Substitutions in a nanobody directed at a Flavobacteriaceae S1 motif protein

The target was an S1 motif domain-containing protein from a Flavobacteriaceae bacterium.

Target sequence: MQIKYMQDKKEIKFKGIISGITDWGLYVELEENKCEGMVYIRDLKEDRFVFKESEQALIGRETEKKYRLGDEVFVMVKKTDLVKKHLDFIII

Starting nanobody binder, numbered sequentially along the chain: EVQLVESGGGLVQTGDSLRLSCAASGSISDARNLAWFRQAPGKQRELVARVDYSGDLDYADFAKVRFTISRDTAKQTVYLQMSSLRPEDTAVYYCAVGLDKKTYWGQGTQVTVSS

Computed backbone of the complex, before any changes:
Amino acid sequence: MQIKYMQDKKEIKFKGIISGITDWGLYVELEENKCEGMVYIRDLKEDRFVFKESEQALIGRETEKKYRLGDEVFVMVKKTDLVKKHLDFIII
Amino acid sequence: EVQLVESGGGLVQTGDSLRLSCAASGSISDARNLAWFRQAPGKQRELVARVDYSGDLDYADFAKVRFTISRDTAKQTVYLQMSSLRPEDTAVYYCAVGLDKKTYWGQGTQVTVSS
Repeated sequence: MQIKYMQDKKEIKFKGIISGITDWGLYVELEENKCEGMVYIRDLKEDRFVFKESEQALIGRETEKKYRLGDEVFVMVKKTDLVKKHLDFIII
Repeated sequence: EVQLVESGGGLVQTGDSLRLSCAASGSISDARNLAWFRQAPGKQRELVARVDYSGDLDYADFAKVRFTISRDTAKQTVYLQMSSLRPEDTAVYYCAVGLDKKTYWGQGTQVTVSS
């Protein structure tokens, strides 16, 4: 049901917390409704990010910007899939 | 828990093709991400190719034309078809599966491309 609610919210900015970090992206949990989705590394356009497992972070190779568990981010809905129950976000 | 076993690596010559396989011990039909990474000596592990739950693809620049990721969910297998191999493709290739916010890794298969 939460994913269905998000289907109509693609133009809305949401505040979220990084809830997971992987080799291909970030999980973000929204503060508003606790929906969780993934931001893929491919969609982080400000740098070339890599996952550093020893630091548990995505780290920008040129800027050294870090995305870590618990960091606040703002996201918009990129894609929803009701059958697979997945949300994809982009960071804004 | 999912175990992943890669196979199909080996020594080949520049210009050759090679198909890597990754057998999973459990279902991968619900995986958010299926991917191949590679790591050359002294370098960081880097993404080669990824396919997500909706079929969206992501290839590294070096792989966009020459490599193809695919899957057979009935066989719980992920493939990497590599063509026009070059010496700079020499690396250990790792299969990766994203399930339930976890990444499962295989032990890797060596690909060595001689000139």

All structures and binding effects described here were predicted by computation, and none was measured.

1. The first design changed the binder's asparagine 33 to glutamine and tyrosine 53 to isoleucine, and its predicted binding outlook was strongly negative. In CDR1, Asn33 had lain against target Trp24 and Tyr40, hydrogen-bonding to the latter. In CDR2, Tyr53 had rested on target Asp81, Lys84, His86 and Asp88, with a hydrogen bond to Asp88 that an isoleucine side chain cannot make. No reliable complex emerged, and the starting sequence remained the incumbent.

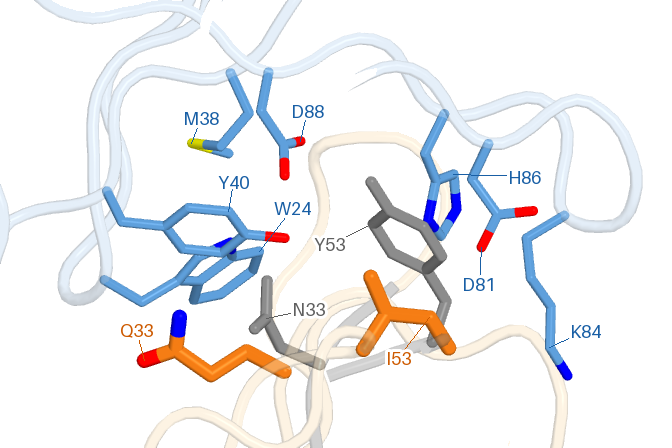
Tyrosine 53 to isoleucine and asparagine 33 to glutamine near target Trp24, Tyr40, His86 and Asp88, with old side chains gray, new ones orange and target residues blue. Only one of the repeated predictions is pictured each time, with dashes for its possible hydrogen bonds; the text counts only contacts that most of the models share.

2. With arginine 32 changed to proline and threonine 103 to serine, the binder was assessed as performing far below the incumbent. Its Arg32, in CDR1, had touched target Tyr27, Met38 and His86, hydrogen-bonded to Tyr40 and the Leu87 backbone, and formed a salt bridge with Asp88. Its Thr103, in CDR3, had leaned on target Trp24. Proline offers neither charge nor hydrogen-bond donors, but the design could not be docked convincingly and the two effects were inseparable.

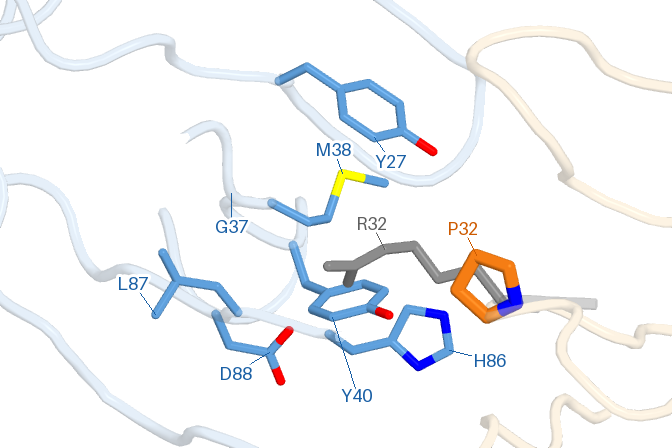
Arginine 32 to proline, with target Met38, Tyr40, Leu87 and Asp88.

3. In silico, alanine 96 to isoleucine lowered the binder's affinity sharply. The methyl group of this CDR3 residue had sat against target Trp24, and its replacement left no trustworthy binding arrangement. A rigid, β-branched side chain may have fitted poorly beside the indole ring.

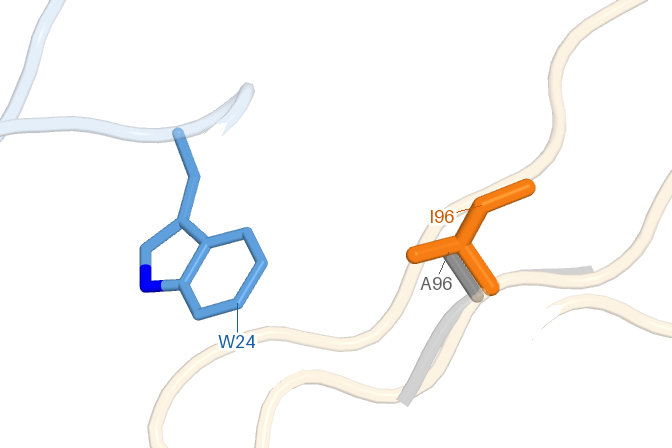
Alanine 96 to isoleucine, beside target Trp24.

4. According to the model, tyrosine 53 to glutamate greatly weakened the interface, leaving the binder's position uncertain. The substitution removed the ring and hydroxyl that had engaged the target's surface from Asp81 to Asp88, and introduced a negative charge near both aspartates. Lost aromatic packing, perhaps compounded by repulsion, was the likely cause.

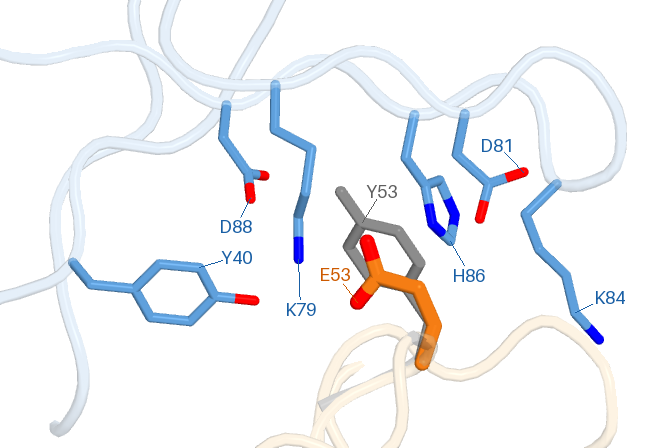
Tyrosine 53 to glutamate, among target Asp81, Lys84, His86 and Asp88.

5. With serine 29 to glutamate and alanine 96 to serine, the binder's predicted affinity fell. Its Ser29, in CDR1, had made a backbone hydrogen bond to target Lys84, whereas glutamate only grazed that lysine despite their opposite charges. Serine at binder position 96 scarcely reached target Trp24, and binder Asn33 lost its packing against target Tyr40. Either substitution could have been responsible, and neither was kept.

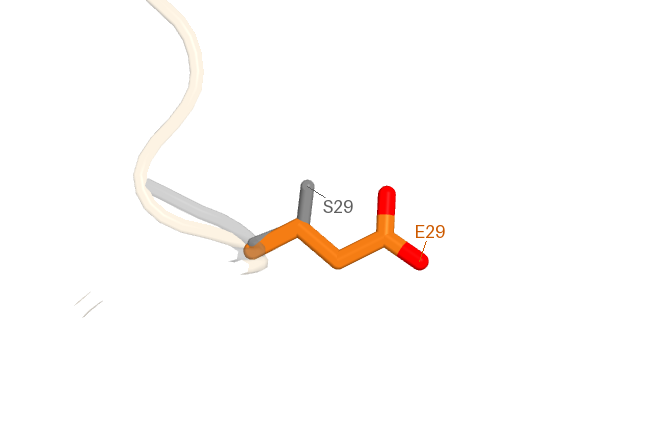
Serine 29 to glutamate, with no target residue near enough to be drawn.

6. Asparagine 33 to glutamine, paired with serine 54 to aspartate, was expected to leave the binder holding the target far less tightly. Its Ser54, in CDR2, had hydrogen-bonded to target Lys79, a plausible partner for aspartate. The extra methylene of glutamine may have displaced the amide from target Tyr40, but no dependable complex was obtained in which to check.

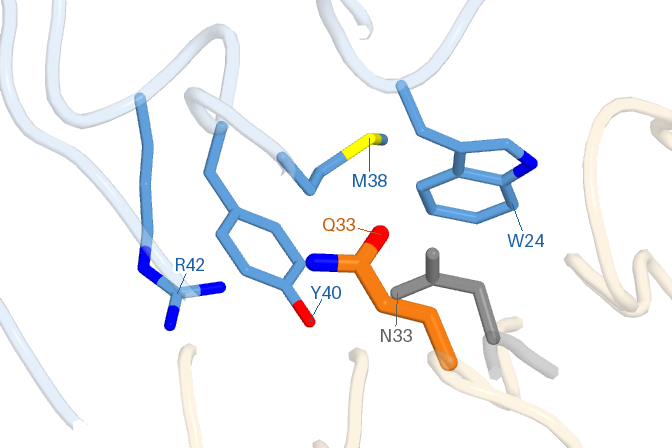
Asparagine 33 to glutamine, with target Trp24, Met38, Tyr40 and Arg42.

7. For arginine 50 to asparagine, the predicted binding outlook was positive. The long CDR2 arginine had lain across target Trp24 and Tyr40; the short amide instead hydrogen-bonded to Trp24, and binder Tyr53 gained contact with target Lys79. A compact, neutral group probably suited this site better than a large cation near target Arg42. This design became the incumbent.

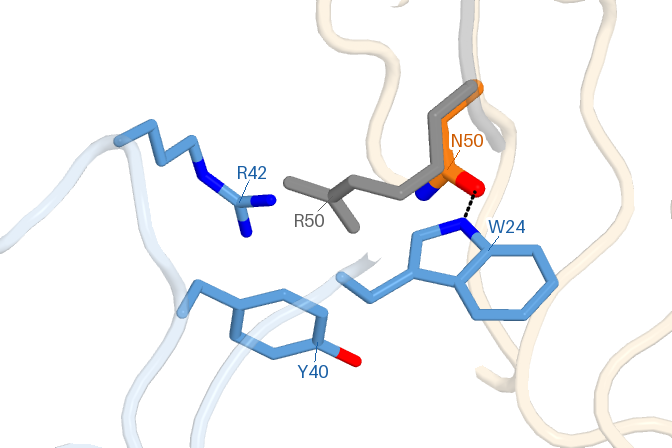
Arginine 50 to asparagine, with target Trp24, Tyr40 and Arg42.

8. Assessed with aspartate 52 changed to tyrosine, the binder underperformed the incumbent in the prediction. The CDR2 aspartate had formed a salt bridge with target Lys79, although it lay close to the like charge of target Asp88. Tyrosine rested on target Tyr40 and Arg42 and hydrogen-bonded to the arginine. Elsewhere, binder Asn33, Phe37 and Tyr53 lost packing against target Tyr40, Trp24 and Lys79, respectively. In this setting the new contacts apparently did not repay those losses and the missing salt bridge.

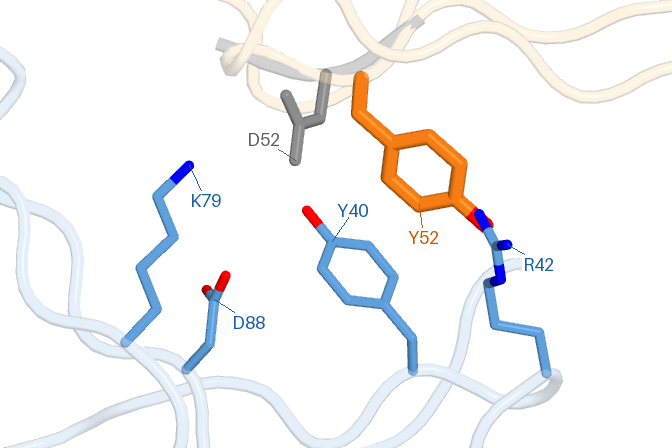
Aspartate 52 to tyrosine, with target Tyr40, Arg42, Lys79 and Asp88.

9. In silico, glycine 98 to leucine raised the binder's affinity. Lacking a side chain, this CDR3 position had made only glancing contact with target Trp24. Leucine settled against target Thr22, Trp24, Tyr27 and Met38, and covering this largely nonpolar patch probably explained the gain. The binder gave up the Ser29 hydrogen bond to target Lys84 and the packing of Asp58 on target Arg42, but the design became the incumbent.

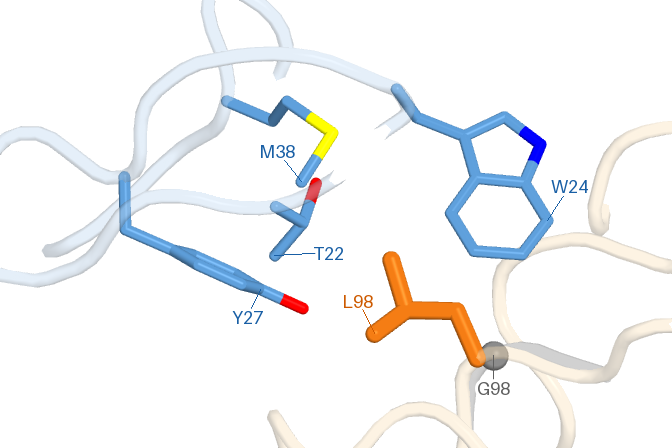
Glycine 98 to leucine, among target Thr22, Trp24, Tyr27 and Met38.

10. The model indicated that asparagine 50 to tyrosine, with threonine 103 to aspartate, severely weakened the interface. Binder Tyr50 exchanged the hydrogen bond to target Trp24 for packing on target Tyr40 and Arg42. Binder Asp103 hydrogen-bonded to Trp24, where threonine had packed, but approached the negative charge of target Asp23. The binder's Gln44, Leu47 and Tyr59 gained contacts while its Tyr53, Leu98 and Lys101 lost some. Bulk at position 50, repulsion at 103, or both may have shifted the fit.

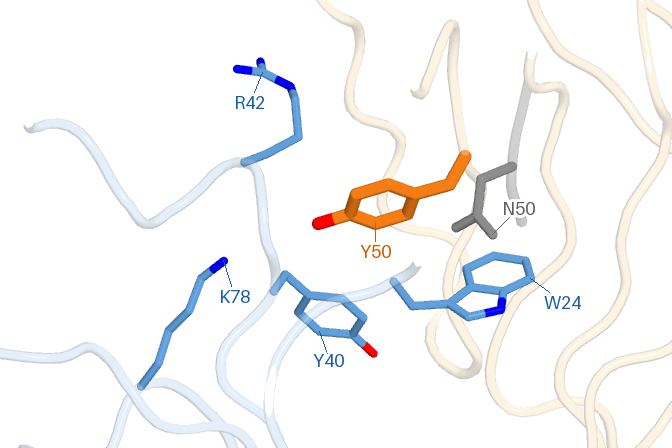
Asparagine 50 to tyrosine, with target Trp24, Tyr40 and Arg42.

11. With arginine 32 to lysine, the binder's computed affinity dropped. Lysine preserved the packing on target Met38 and His86 and the salt bridge to Asp88, but not the hydrogen bonds to Tyr40 and the Leu87 backbone. Binder Ser29 and Asp58 recovered their earlier contacts, while binder Leu98 slipped from target Thr22. Charge alone seemed insufficient here, presumably because the broad guanidinium group could reach several partners at once.

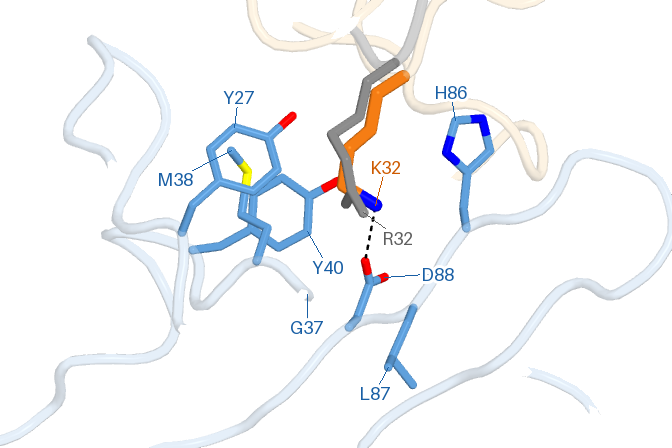
Arginine 32 to lysine, with target Tyr40, His86, Leu87 and Asp88.

12. Asparagine 33 to tryptophan, together with aspartate 58 to glutamine, probably left the binder associating much less tightly, as the model found no credible complex. Tryptophan put a large ring where the small amide had fitted against target Trp24 and Tyr40. Glutamine removed the CDR2 charge that, in the incumbent, paired with target Arg42. Either change might have disrupted recognition.

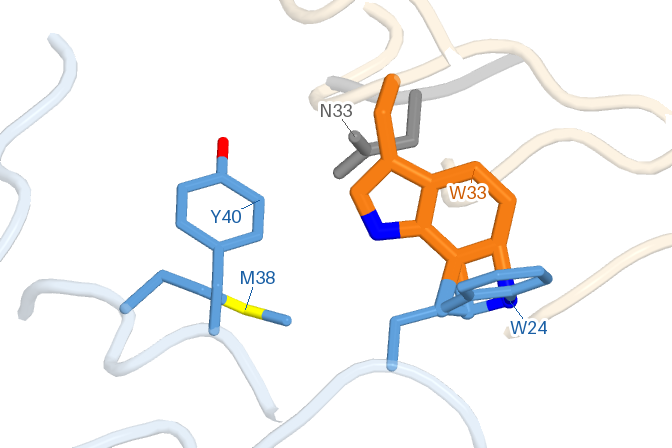
Asparagine 33 to tryptophan, with target Trp24, Met38 and Tyr40.

13. For aspartate 52 to tyrosine combined with serine 54 to aspartate, the computed binding outlook was favorable. Binder Tyr52 again lay on target Tyr40 and Arg42, hydrogen-bonding to the latter, while binder Asp54 made a salt bridge to target Lys79 in place of serine's hydrogen bond. Binder Asp56 switched its salt bridge from Lys79 to Arg42, and binder Tyr53 ceased to touch Lys79. The new aspartate plausibly supplied the charge that design 8 had lost, although Leu98 had also been added since then. The pair was carried forward in a new incumbent.

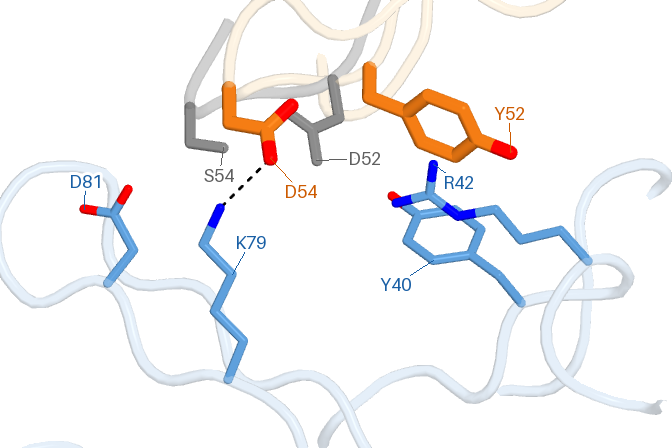
Aspartate 52 to tyrosine and serine 54 to aspartate, with target Tyr40, Arg42 and Lys79.

14. When alanine 96 to glutamate was assessed, the binder was predicted to perform much like the incumbent, which was retained. Glutamate hydrogen-bonded to target Trp24 but came near the like charge of target Asp23. Binder Phe37 and Arg45 lost their contacts with Asp23, and binder Asn50 its bond to Trp24, while the binder's Asp30, Arg32 and Leu47 gained contacts. These changes appeared to cancel. Size alone was therefore unlikely to explain the result with isoleucine in design 3.

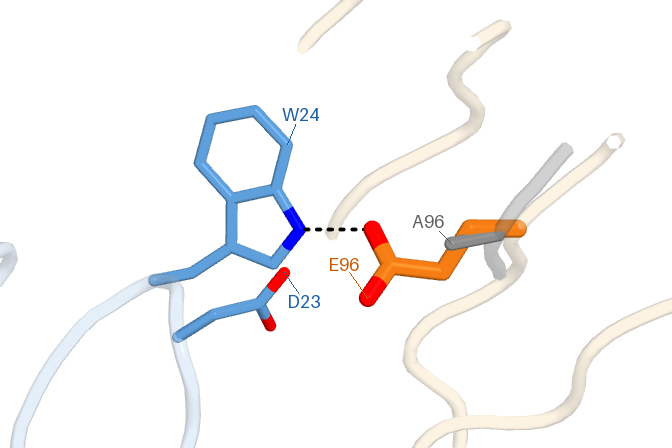
Alanine 96 to glutamate, with target Asp23 and Trp24.

15. In silico, leucine 98 to tyrosine lowered the binder's affinity steeply. In this incumbent, leucine touched target Trp24 and Met38, and tyrosine reached Thr22 and Tyr27 as well. Binder Ser29 regained its bond to target Lys84, while binder Lys101 lost packing on target Glu36. The contacts did not explain so large a decline; the patch may have suited an aliphatic group better than a rigid ring with a polar tip.

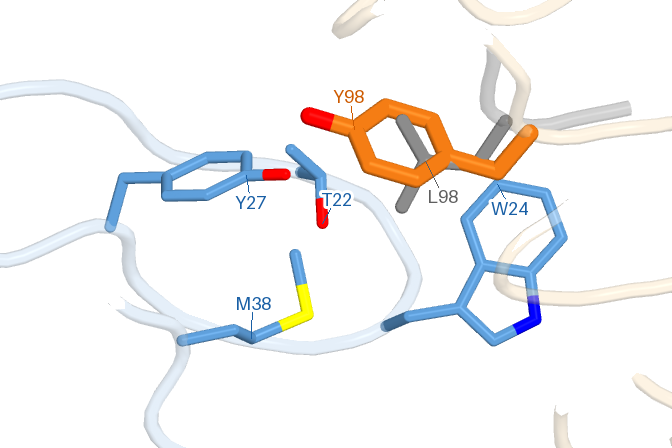
Leucine 98 to tyrosine, among target Thr22, Trp24, Tyr27 and Met38.

16. By the model's account, lysine 101 to arginine left the strength of the interface essentially unchanged. Both side chains at this CDR3 position lay against target Tyr27 and Glu36 and formed a salt bridge with the glutamate. Arginine added a hydrogen bond to the backbone of target Ser19 without evident benefit, suggesting that either long cation would serve. The incumbent kept its lysine.

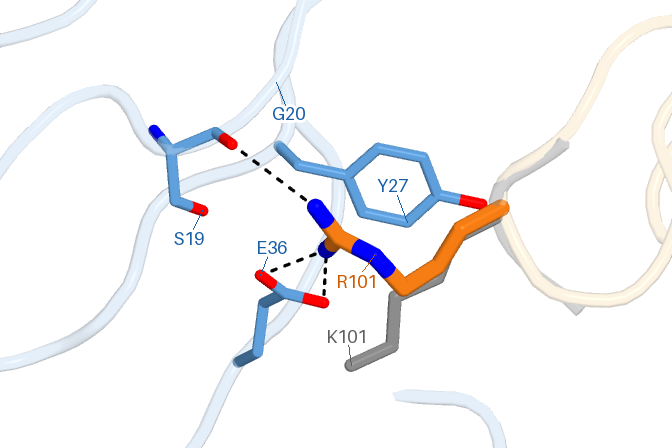
Lysine 101 to arginine, with target Ser19, Tyr27 and Glu36.

17. With asparagine 33 to glutamine and aspartate 56 to proline, the binder's predicted affinity fell substantially. Glutamine stayed against target Trp24 and Tyr40 but lacked the hydrogen bond to Tyr40. Proline, in CDR2, gave up the salt bridge to target Arg42 and made no lasting contact. Binder Asn50 also lost its bond to target Trp24, and new contacts from binder Asp54 and Thr103 apparently did not compensate. The loss could not be assigned to one substitution.

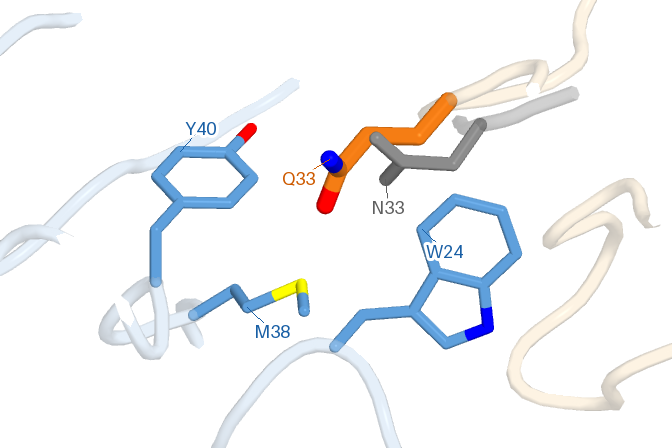
Asparagine 33 to glutamine, with target Trp24, Met38 and Tyr40.

Design 13 was the best overall, with a confidently modelled interface and predicted binding far better than that of the starting nanobody. It carried arginine 50 to asparagine, aspartate 52 to tyrosine, serine 54 to aspartate and glycine 98 to leucine.

Final binder sequence: EVQLVESGGGLVQTGDSLRLSCAASGSISDARNLAWFRQAPGKQRELVANVYYDGDLDYADFAKVRFTISRDTAKQTVYLQMSSLRPEDTAVYYCAVLLDKKTYWGQGTQVTVSS

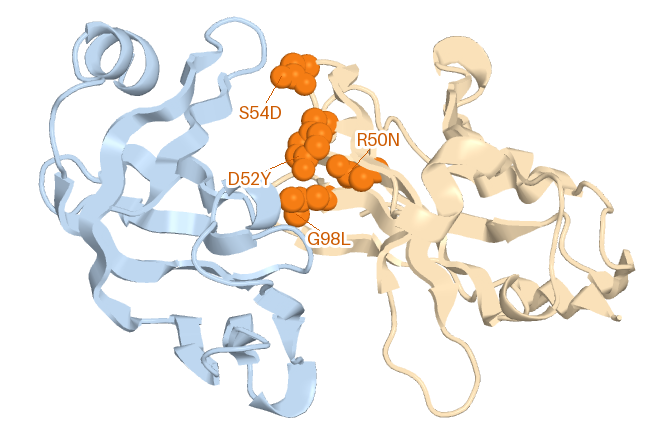
The whole final complex, with the target pale blue, the binder pale orange and the side chains that differ from the start as orange spheres.

The predictions favored a binder that surrounded target Trp24 with closely fitting groups: leucine at position 98, reaching target Met38, a short amide at 50, and alanine at 96, where glutamate was also tolerated. Binder Asn33 bridged target Trp24 and Tyr40, and every design replacing it fared much worse, although always with a second substitution. Around target His86 and Asp88, the model preferred arginine at binder position 32 and tyrosine at 53, each combining packing with hydrogen bonding.

The predictions also favored complementary charges: binder aspartates at 54 and 56 facing target Lys79 and Arg42, and lysine or arginine at 101 facing target Glu36. Tyrosine at binder position 52 helped only in a design that also had Asp54. They argued against isoleucine at binder position 96, tyrosine at 98, glutamate at 53 and lysine at 32 and, less certainly, against prolines in place of salt-bridging residues.